# Nanobody variants against a Fusobacterium DNA glycosylase

The surface this nanobody covers is mostly helical, with a few loop segments, and mixes aromatic and aliphatic side chains with charged ones. It belongs to the 8-oxoguanine DNA glycosylase/AP lyase of Fusobacterium nucleatum subsp. nucleatum.

Target sequence: MKKNEYFNEIEKIYKEMSSHFKERLKEFKNIWENGTNKDIHLELSFCILTPQSKALNAWQAITNLKKDDLIYNGKAEELVEFLNIVRFKNNKSKYLVELREKMMKDGEIITKDFFNTLPTVAEKREWIVKNIKGMSYKEASHFLRNVGFGENIAILDRHILRNLVKLEVIDELPKTLTPKLYLEIEEKMRDYCEFVKIPMDEMDLLLWYKEAGVIFK

Starting nanobody (VHH, 122 residues): QWQLVESGGGLVQAGGSLRLSCTASGFTLSHDVVGWYRQTAGNEREWVAFIKIDGTAKYADSVKGRFTISRDNAKNTVYLQMNSLKPEDTAVYYCATSNIFRLRSEDDFKYWGQGTPVTVSS

Modelled complex:
Amino acid sequence: MKKNEYFNEIEKIYKEMSSHFKERLKEFKNIWENGTNKDIHLELSFCILTPQSKALNAWQAITNLKKDDLIYNGKAEELVEFLNIVRFKNNKSKYLVELREKMMKDGEIITKDFFNTLPTVAEKREWIVKNIKGMSYKEASHFLRNVGFGENIAILDRHILRNLVKLEVIDELPKTLTPKLYLEIEEKMRDYCEFVKIPMDEMDLLLWYKEAGVIFK
Amino acid sequence: QWQLVESGGGLVQAGGSLRLSCTASGFTLSHDVVGWYRQTAGNEREWVAFIKIDGTAKYADSVKGRFTISRDNAKNTVYLQMNSLKPEDTAVYYCATSNIFRLRSEDDFKYWGQGTPVTVSS
């Protein structure tokens, strides 16, 4: 493992912004700490809508579905009318209803309480991947980070993977990100972050912050 | 529904001042990087200024010392105070924001307002 020239940019940003990254991670933890079952359910539902869609559109769709409690009680046909702004709306509307059915007990959403029965972050993630249609490791990891369980997992989206290539953590972008390969790359990222003394969850925020800074300039 | 709305544009004489506002509804700006851009006919949007989460501001060289970006989190609003205006500042001004940490979209790194026109006459 080496600190290459691209890492010099990363190190500069970390020195300037690390306190803000820590503060943002605390905000994610507070979502779980202060969140209700319904609050956590909305975060999970958001991540079902994100594949191949603009994330702002996915969040707008969740906000619209919340207003009339459609996310909690609507049929797939009713939900789909509010999903025109995301891709694969017919499948995603069914996935949302199927998720709700798994998380309903005695007429009440139990999403937070349910995940509290799974003792580790790894067990929570494996359950999501196995049981929730529309969610692979990436979406499961995204959800878990957004509700404060992101400390030791990677969210290996295309942007993070490209940066791992630039940092020489991996040699090339994978054509297919199988479960085995996902976990192998996650371990390589974890080892690299330990080597460079930047926590993996802060590295994720840093790499996204770097992209946003380029867009604004 | 979420919206980002610019206001405060108009016609002003050279040497004058305007204060632009960028207000969000349906989402919170306090956790976002917010920037101002401007566009003249037939040209690409030009970056003007941005304000980071911590309140740190940066400016394009063309506006340094004349423009000030600030935020009021209680009003969910970001301001651009434009002083000593010149005819070359004439443009449509847009605010933009990105909630990149929570949303993580490669397809959408910015969300734009509709713009507010500014005309500086000589």
């Amino acid at each position: 493992m080496k600190k290459n020239e691209y890492f010099n940019e990363i190190e500069k940003i970390y020195k300037e912004m690390s306190s803000h990254f820590k503060e943002r991670l605390k905000e994610f933890k507070n979502i779980w700490e202060n969140g209700t079952n319904k609050d956590i359910h909305l975060e999970l539902s958001f991540c079902i809508l994100t594949p191949q869609s603009k994330a702002l559109n996915a969040w707008q769709a969740i906000t619209n579905l919340k207003k009339d409690d459609l996310i909690y009680n609507g049929k797939a046909e009713e939900l789909v009318e509010f999903l025109n702004i995301v891709r694969f709306k017919n499948n995603k509307s069914k996935y949302l209803v199927e998720l709700r059915e798994k998380m309903m007990k005695d007429g009440e959403i139990i999403t937070k309480d349910f995940f509290n029965t799974l003792p580790t972050v790894a067990e929570k993630r494996e359950w999501i991947v196995k049981n929730i249609k529309g969610m692979s490791y990436k979406e499961a990891s995204h959800f878990l980070r957004n509700v404060g369980f992101g400390e030791n997992i990677a969210i290996l989206d295309r942007h993070i993977l490209r940066n791992l290539v630039k940092l020489e953590v991996i040699d090339e972008l994978p054509k297919t990100l199988t479960p085995k390969l996902y976990l192998e790359i996650e371990e390589k990222m974890r080892d690299y972050c330990e080597f460079v003394k930047i926590p993996m969850d802060e590295m994720d925020l840093l790499l996204w912050y770097k992209e946003a800074g380029v867009i604004f300039k | 529904q979420w919206q980002l709305v610019e206001s405060g544009g108009g016609l002003v004489q050279a040497g004058g001042s305007l204060r632009l506002s960028c207000t969000a509804s349906g989402f919170t700006l306090s956790h976002d990087v917010v920037g101002w851009y401007r566009q003249t006919a037939g040209n690409e949007r030009e970056w003007v200024a941005f304000i980071k989460i911590d309140g740190t501001a940066k400016y394009a060289d063309s506006v340094k010392g004349r423009f000030t970006i600030s935020r009021d989190n209680a009003k969910n609003t970001v301001y651009l105070q434009m002083n000593s205006l010149k005819p070359e500042d004439t443009a449509v001004y847009y605010c933009a924001t990105s909630n990149i940490f929570r949303l993580r979209s490669e397809d959408d790194f910015k969300y734009w307002g509709q713009g507010t026109p500014v005309t500086v006459s000589s």

Numbering is sequential along each chain and follows no antibody scheme. The structures and binding effects, however plausible, are all computed rather than measured. Each variant is built on and compared with the template, the best design so far.

## Variant 1: K52V

Binder Lys52 lies in CDR2. The starting design has no reliable placement on the target, so the lysine has no assignable contacts. Following K52V, predicted binding is enhanced.

The nanobody now takes a defined position, with Val52 just grazing target Tyr209. So light a contact suggests that the benefit comes mainly from removing a long, charged side chain. K52V enters the template.

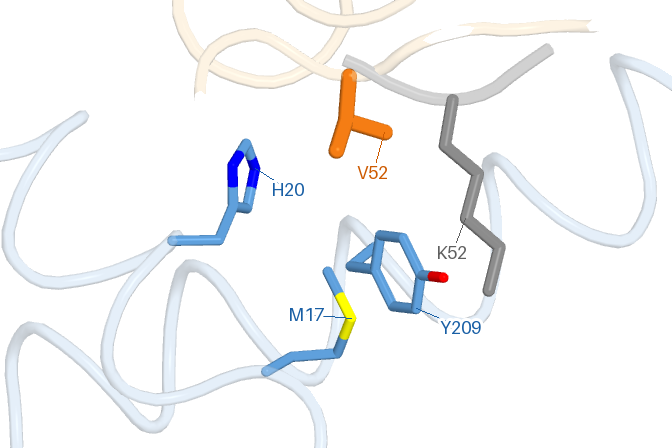
K52V, with the old side chain in gray, the new one in orange, and target Met17, His20 and Tyr209 in blue. In every panel, a dashed line is a polar contact in that particular model; some don't hold up in repeat predictions, and the text doesn't count them.

## Variant 2: R102L

Binder Arg102, in CDR3, rests against target Phe28 and Trp59 and forms a salt bridge with Glu43. Its backbone hydrogen-bonds to target His142 and Asn146. Status of R102L: predicted affinity greatly diminished versus the template.

No dependable binding arrangement remains. Leucine is hydrophobic but lacks arginine's reach and charge, so losing the Glu43 pairing is a likely cause. Arg102 stays.

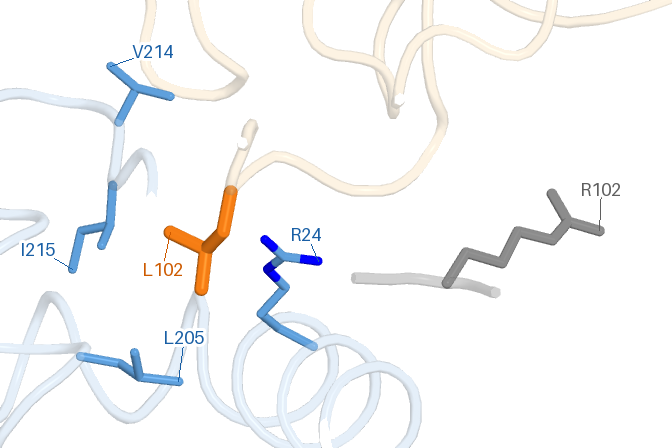
R102L, with the template overlaid on the variant's pose and target Arg24, Leu205, Val214 and Ile215 drawn.

## Variant 3: T97M

Binder Thr97, at the base of CDR3, only brushes target Phe216. Think of T97M as a neutral change for predicted binding.

Methionine makes just as little contact with Phe216. Elsewhere, binder Phe27 gains packing against target Leu56, Trp59 and Gln60, while other contacts drop out, including the hydrogen bond from binder Asn99 to target Arg24. These gains and losses may cancel. The template keeps Thr97.

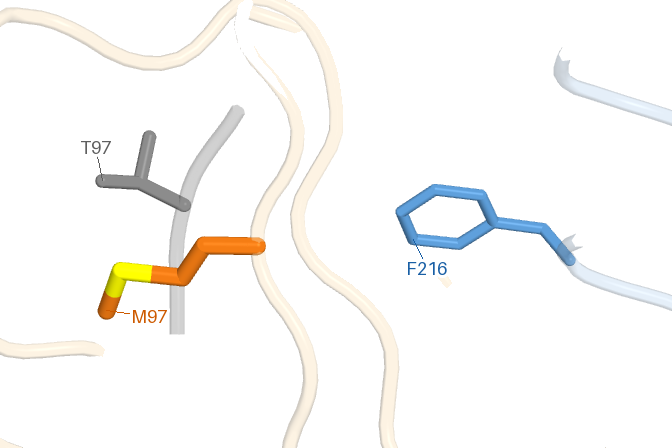
T97M beside target Phe216.

## Variant 4: R102L + E106S

Binder Arg102 pairs with target Glu43. Further along CDR3, Glu106 forms a salt bridge with target Arg162, hydrogen-bonds to His159, and lies against Trp208 and the like-charged Glu211. As a variant of the template, R102L + E106S is predicted to be a far weaker binder.

The complex cannot be modelled with confidence. Both salt-bridging side chains are gone, but R102L alone is already very damaging, so the share of E106S is unknown. Neither change is kept.

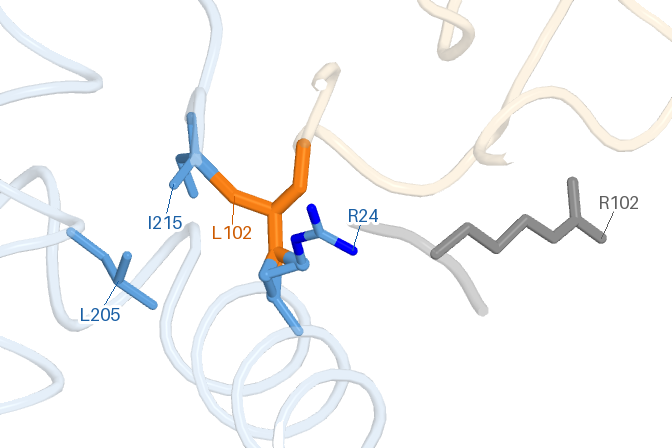
R102L in the paired variant, with the template overlaid and target Arg24, Leu205 and Ile215 drawn.

## Variant 5: D32W

Binder Asp32, in CDR1, makes a salt bridge with target Arg24. Following D32W, computed binding is reduced.

The nanobody has no settled position. Tryptophan removes the charge complementary to Arg24 and adds a large ring that may not fit, and either could contribute. Asp32 stays.

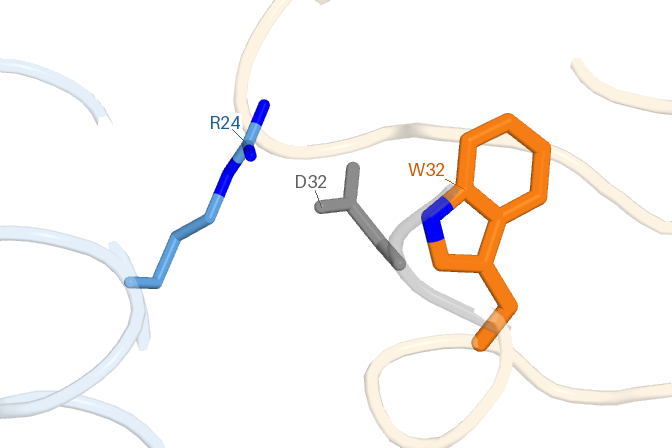
D32W with target Arg24.

## Variant 6: D32L + F101L

Binder Asp32 pairs with target Arg24. Phe101, in CDR3, nestles among target Arg24, Leu205, Trp208 and Tyr209, and its backbone hydrogen-bonds to Arg145. Think of D32L + F101L as a large downgrade to predicted binding.

No trustworthy contacts emerge. Leucine cannot form the salt bridge at 32 and may fill the aromatic patch poorly at 101, though the two effects cannot be separated. The template is unchanged.

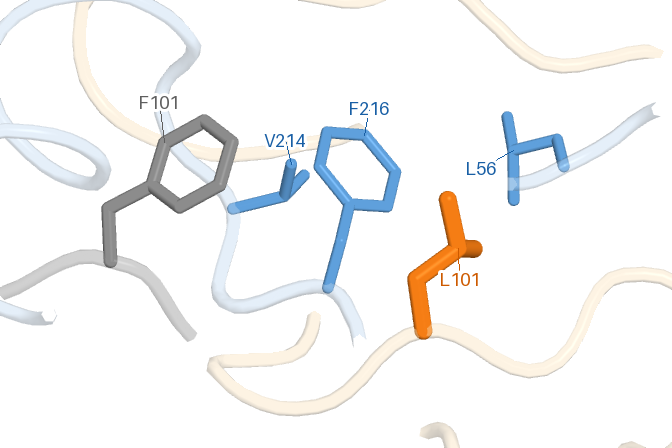
F101L, with the template overlaid and target Leu56, Val214 and Phe216 drawn.

## Variant 7: F101A

This change removes the binder ring that sits against target Arg24, Leu205, Trp208 and Tyr209. As a variant of the template, F101A is expected to be a weaker binder.

Its placement on the target is uncertain. In this template, a methyl group probably leaves the largely hydrophobic patch underfilled. The change is not carried into the next variant.

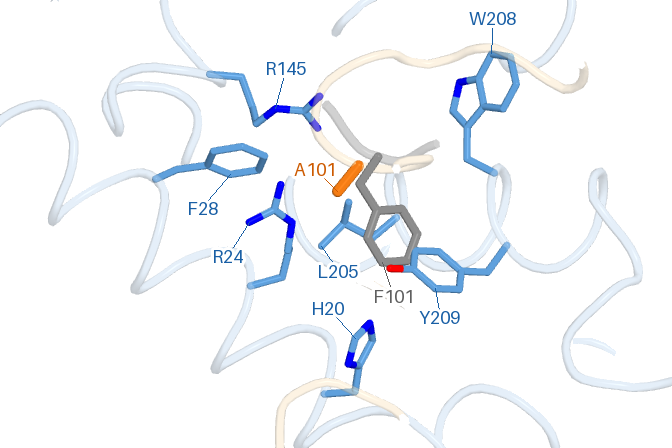
F101A with target residues including Arg24, Arg145, Leu205, Trp208 and Tyr209.

## Variant 8: E106P

Binder Glu106 ties CDR3 to target His159 and Arg162 while touching Trp208 and Glu211. Following E106P, modelled binding is sharply reduced.

No convincing complex results. Proline gives up the polar bonds and also restricts the backbone, so lost charge pairing and a distorted loop are both plausible causes. Glu106 stays.

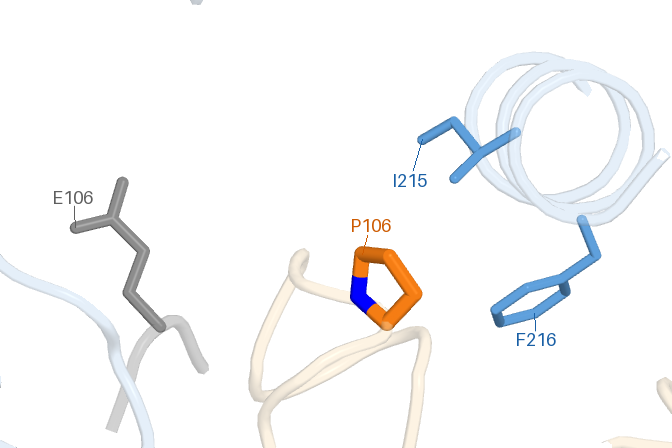
E106P, with the template overlaid and target Ile215 and Phe216 drawn.

## Variant 9: V33Q + R102Y

Binder Val33, in CDR1, leans on target Phe216, and binder Arg102 engages target Phe28, Glu43 and Trp59. Status of V33Q + R102Y: computed affinity far below the template's.

The binding geometry is unresolved. Tyrosine, like leucine, offers Glu43 no positive charge, which fits a need for arginine at 102. A polar glutamine at a hydrophobic contact could also be responsible. Both changes are dropped.

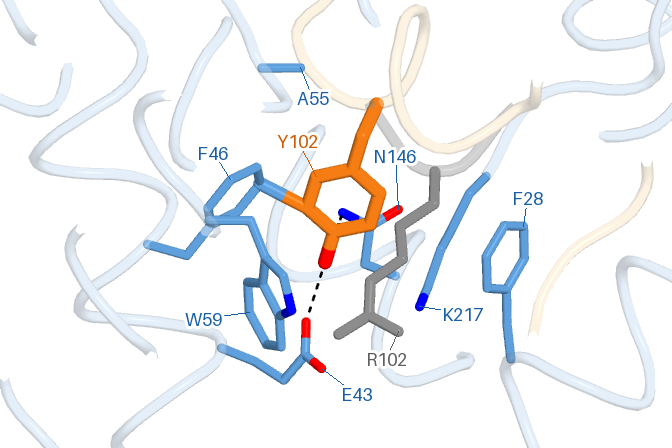
R102Y with target residues including Phe28, Glu43, Phe46 and Trp59.

## Variant 10: L103I

Binder Leu103, in CDR3, tucks against target Phe46, Leu56 and Trp59. Think of L103I as a major downgrade to expected binding.

The nanobody no longer docks reliably. Isoleucine branches closer to the backbone and might strain the loop, but the contacts do not explain so large an effect from an isomer. The change is set aside.

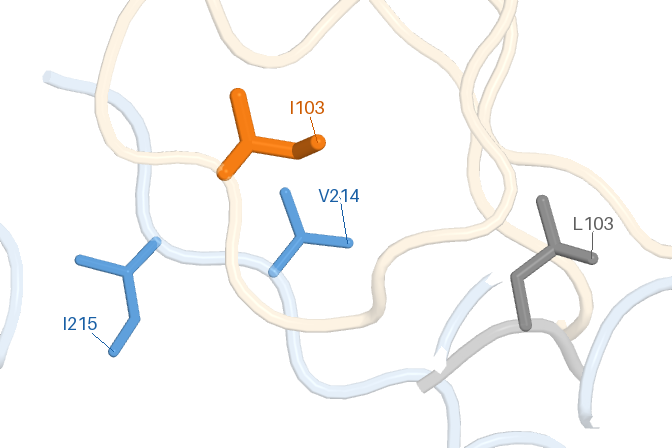
L103I, with the template overlaid and target Val214 and Ile215 drawn.

## Variant 11: I53T

Binder Ile53, in CDR2, contacts target His20. As a variant of the template, I53T is predicted to bind about equally well.

Thr53 hydrogen-bonds to target Arg24, which loses its salt bridge with binder Asp32. Among other adjustments, binder Trp2 gains a hydrogen bond to target Gln60. One set of contacts seems to be traded for another of similar worth. The template keeps Ile53.

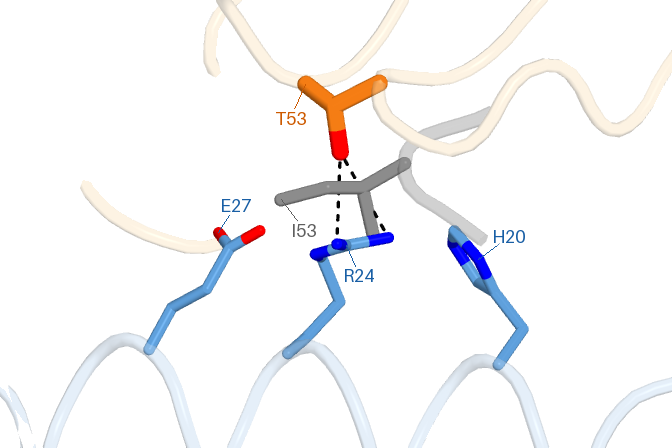
I53T with target His20, Arg24 and Glu27.

## Variant 12: K110L

Binder Lys110, late in CDR3, lies against target Phe216. Following K110L, predicted binding is enhanced.

Leu110 touches both Ile215 and Phe216 of the target, a hydrophobic pair that probably suits leucine better than a charged side chain. Binder Trp2 and Tyr37 gain hydrogen bonds to target Asn57 and the Ile215 backbone, respectively. Binder Asp32 and Asn99 lose their bonds to target Arg24, so those appear dispensable here. K110L joins K52V in the template.

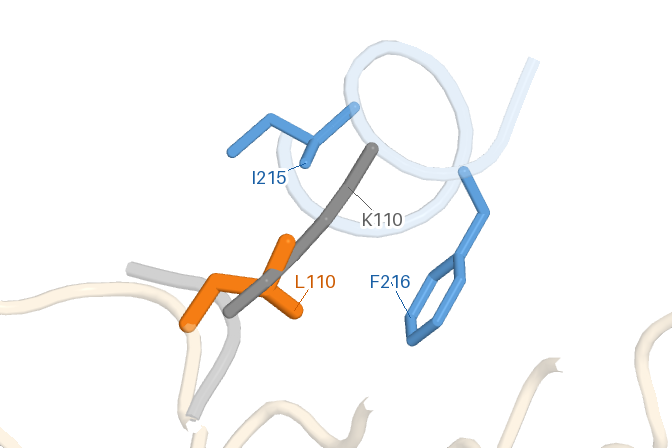
K110L, with the template overlaid and target Ile215 and Phe216 drawn.

## Variant 13: F101A + L103S

In the current template, binder Phe101 contacts target Arg24 and Leu205, with a backbone hydrogen bond to Arg145. Binder Leu103 sits on target Phe46, Leu56 and Trp59. Status of F101A + L103S: predicted affinity improved over the template.

The nanobody repositions, and this stretch of CDR3 slides by about one residue. Ala101 takes over contacts seen earlier for Arg102, touching target Phe28 and bonding through its backbone to His142 and Asn146. Binder Ile100 fills the patch that Phe101 once held, while Ser103 only skims target Ala55. Binder Val33 and Tyr37 leave target Phe216, but His31, Trp47 and Val52 gain contacts with target Glu27, Val214 and His20, respectively.

F101A alone is unfavorable on the earlier template, so its effect probably depends on L103S, K110L or both. Neither new change can take sole credit, and both enter the template.

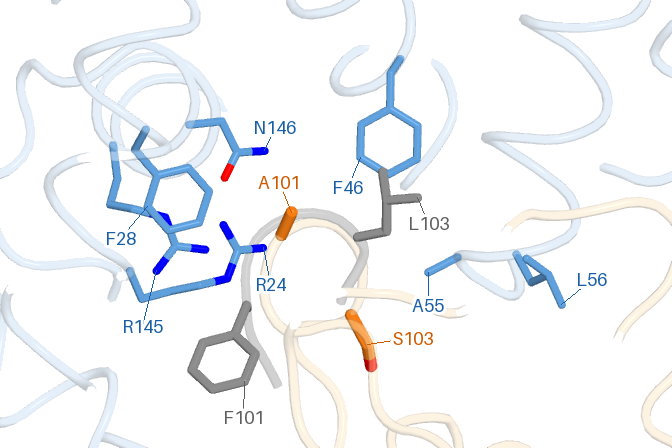
F101A + L103S with target Arg24, Phe28, Phe46, Ala55, Leu56, Arg145 and Asn146.

## Variant 14: S30K + I100L

Binder Ser30, in CDR1, has no consistent target contact. Ile100, in CDR3, presses against target Leu205, Trp208 and Tyr209, and its backbone hydrogen-bonds to Arg145. Think of S30K + I100L as a downgrade to modelled binding.

Lys30 likewise finds no lasting partner. Leu100 keeps the backbone bond and Trp208 but loses Leu205 and Tyr209, and binder Ile53 separates from target Glu23 and Glu27. A poorer fit at 100 is the likelier cause, although S30K cannot be excluded. Neither change is kept.

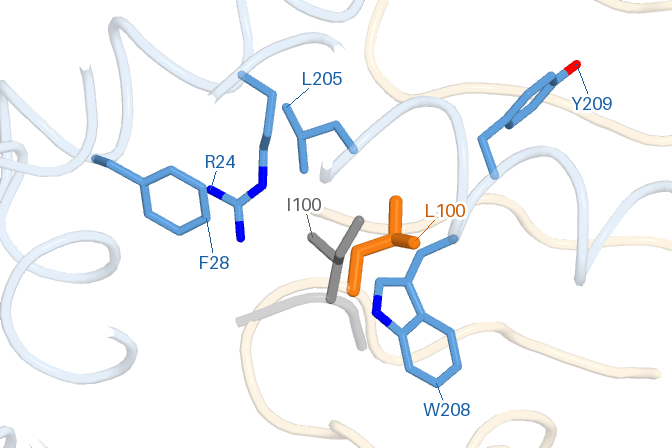
I100L with target Arg24, Phe28, Leu205, Trp208 and Tyr209.

## K52V + F101A + L103S + K110L

Variant 13 is the best design overall. Its predicted binding is far better than the start's, and its interface is modelled with moderate confidence.

Final sequence: QWQLVESGGGLVQAGGSLRLSCTASGFTLSHDVVGWYRQTAGNEREWVAFIVIDGTAKYADSVKGRFTISRDNAKNTVYLQMNSLKPEDTAVYYCATSNIARSRSEDDFLYWGQGTPVTVSS

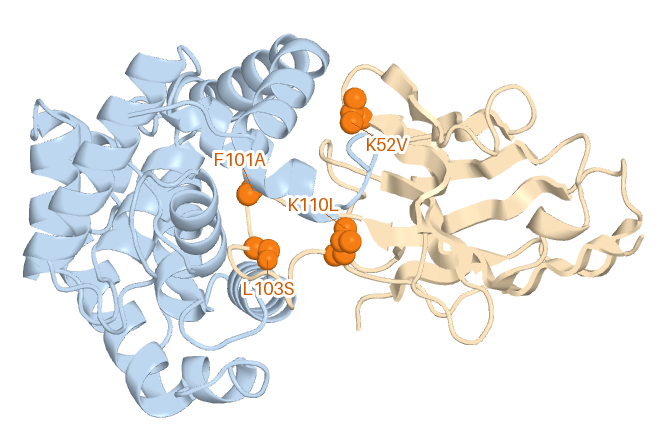
The whole final complex, with the target in pale blue, the binder in pale orange and side chains that differ from the start as orange spheres.

## What this target wants from a binder

The predictions favor an interface centered on CDR3, with hydrophobic packing flanked by salt bridges. Binder Ile100 fits against target Leu205, Trp208 and Tyr209, while binder Arg102 and Glu106 pair with target Glu43 and Arg162. Binder Arg104 also pairs with target Asp157 and Asp204, though no variant tests it.

Around this core, the models prefer valine at binder position 52 and leucine at 110 over lysine. In the final complex these meet target His20 and Ala212. Small residues at 101 and 103 are favored when introduced together alongside Leu110.

The predictions argue against removing the charge at binder position 102, placing proline at 106 or tryptophan at 32, and shrinking 101 without supporting changes. They also caution against treating leucine and isoleucine as interchangeable in CDR3.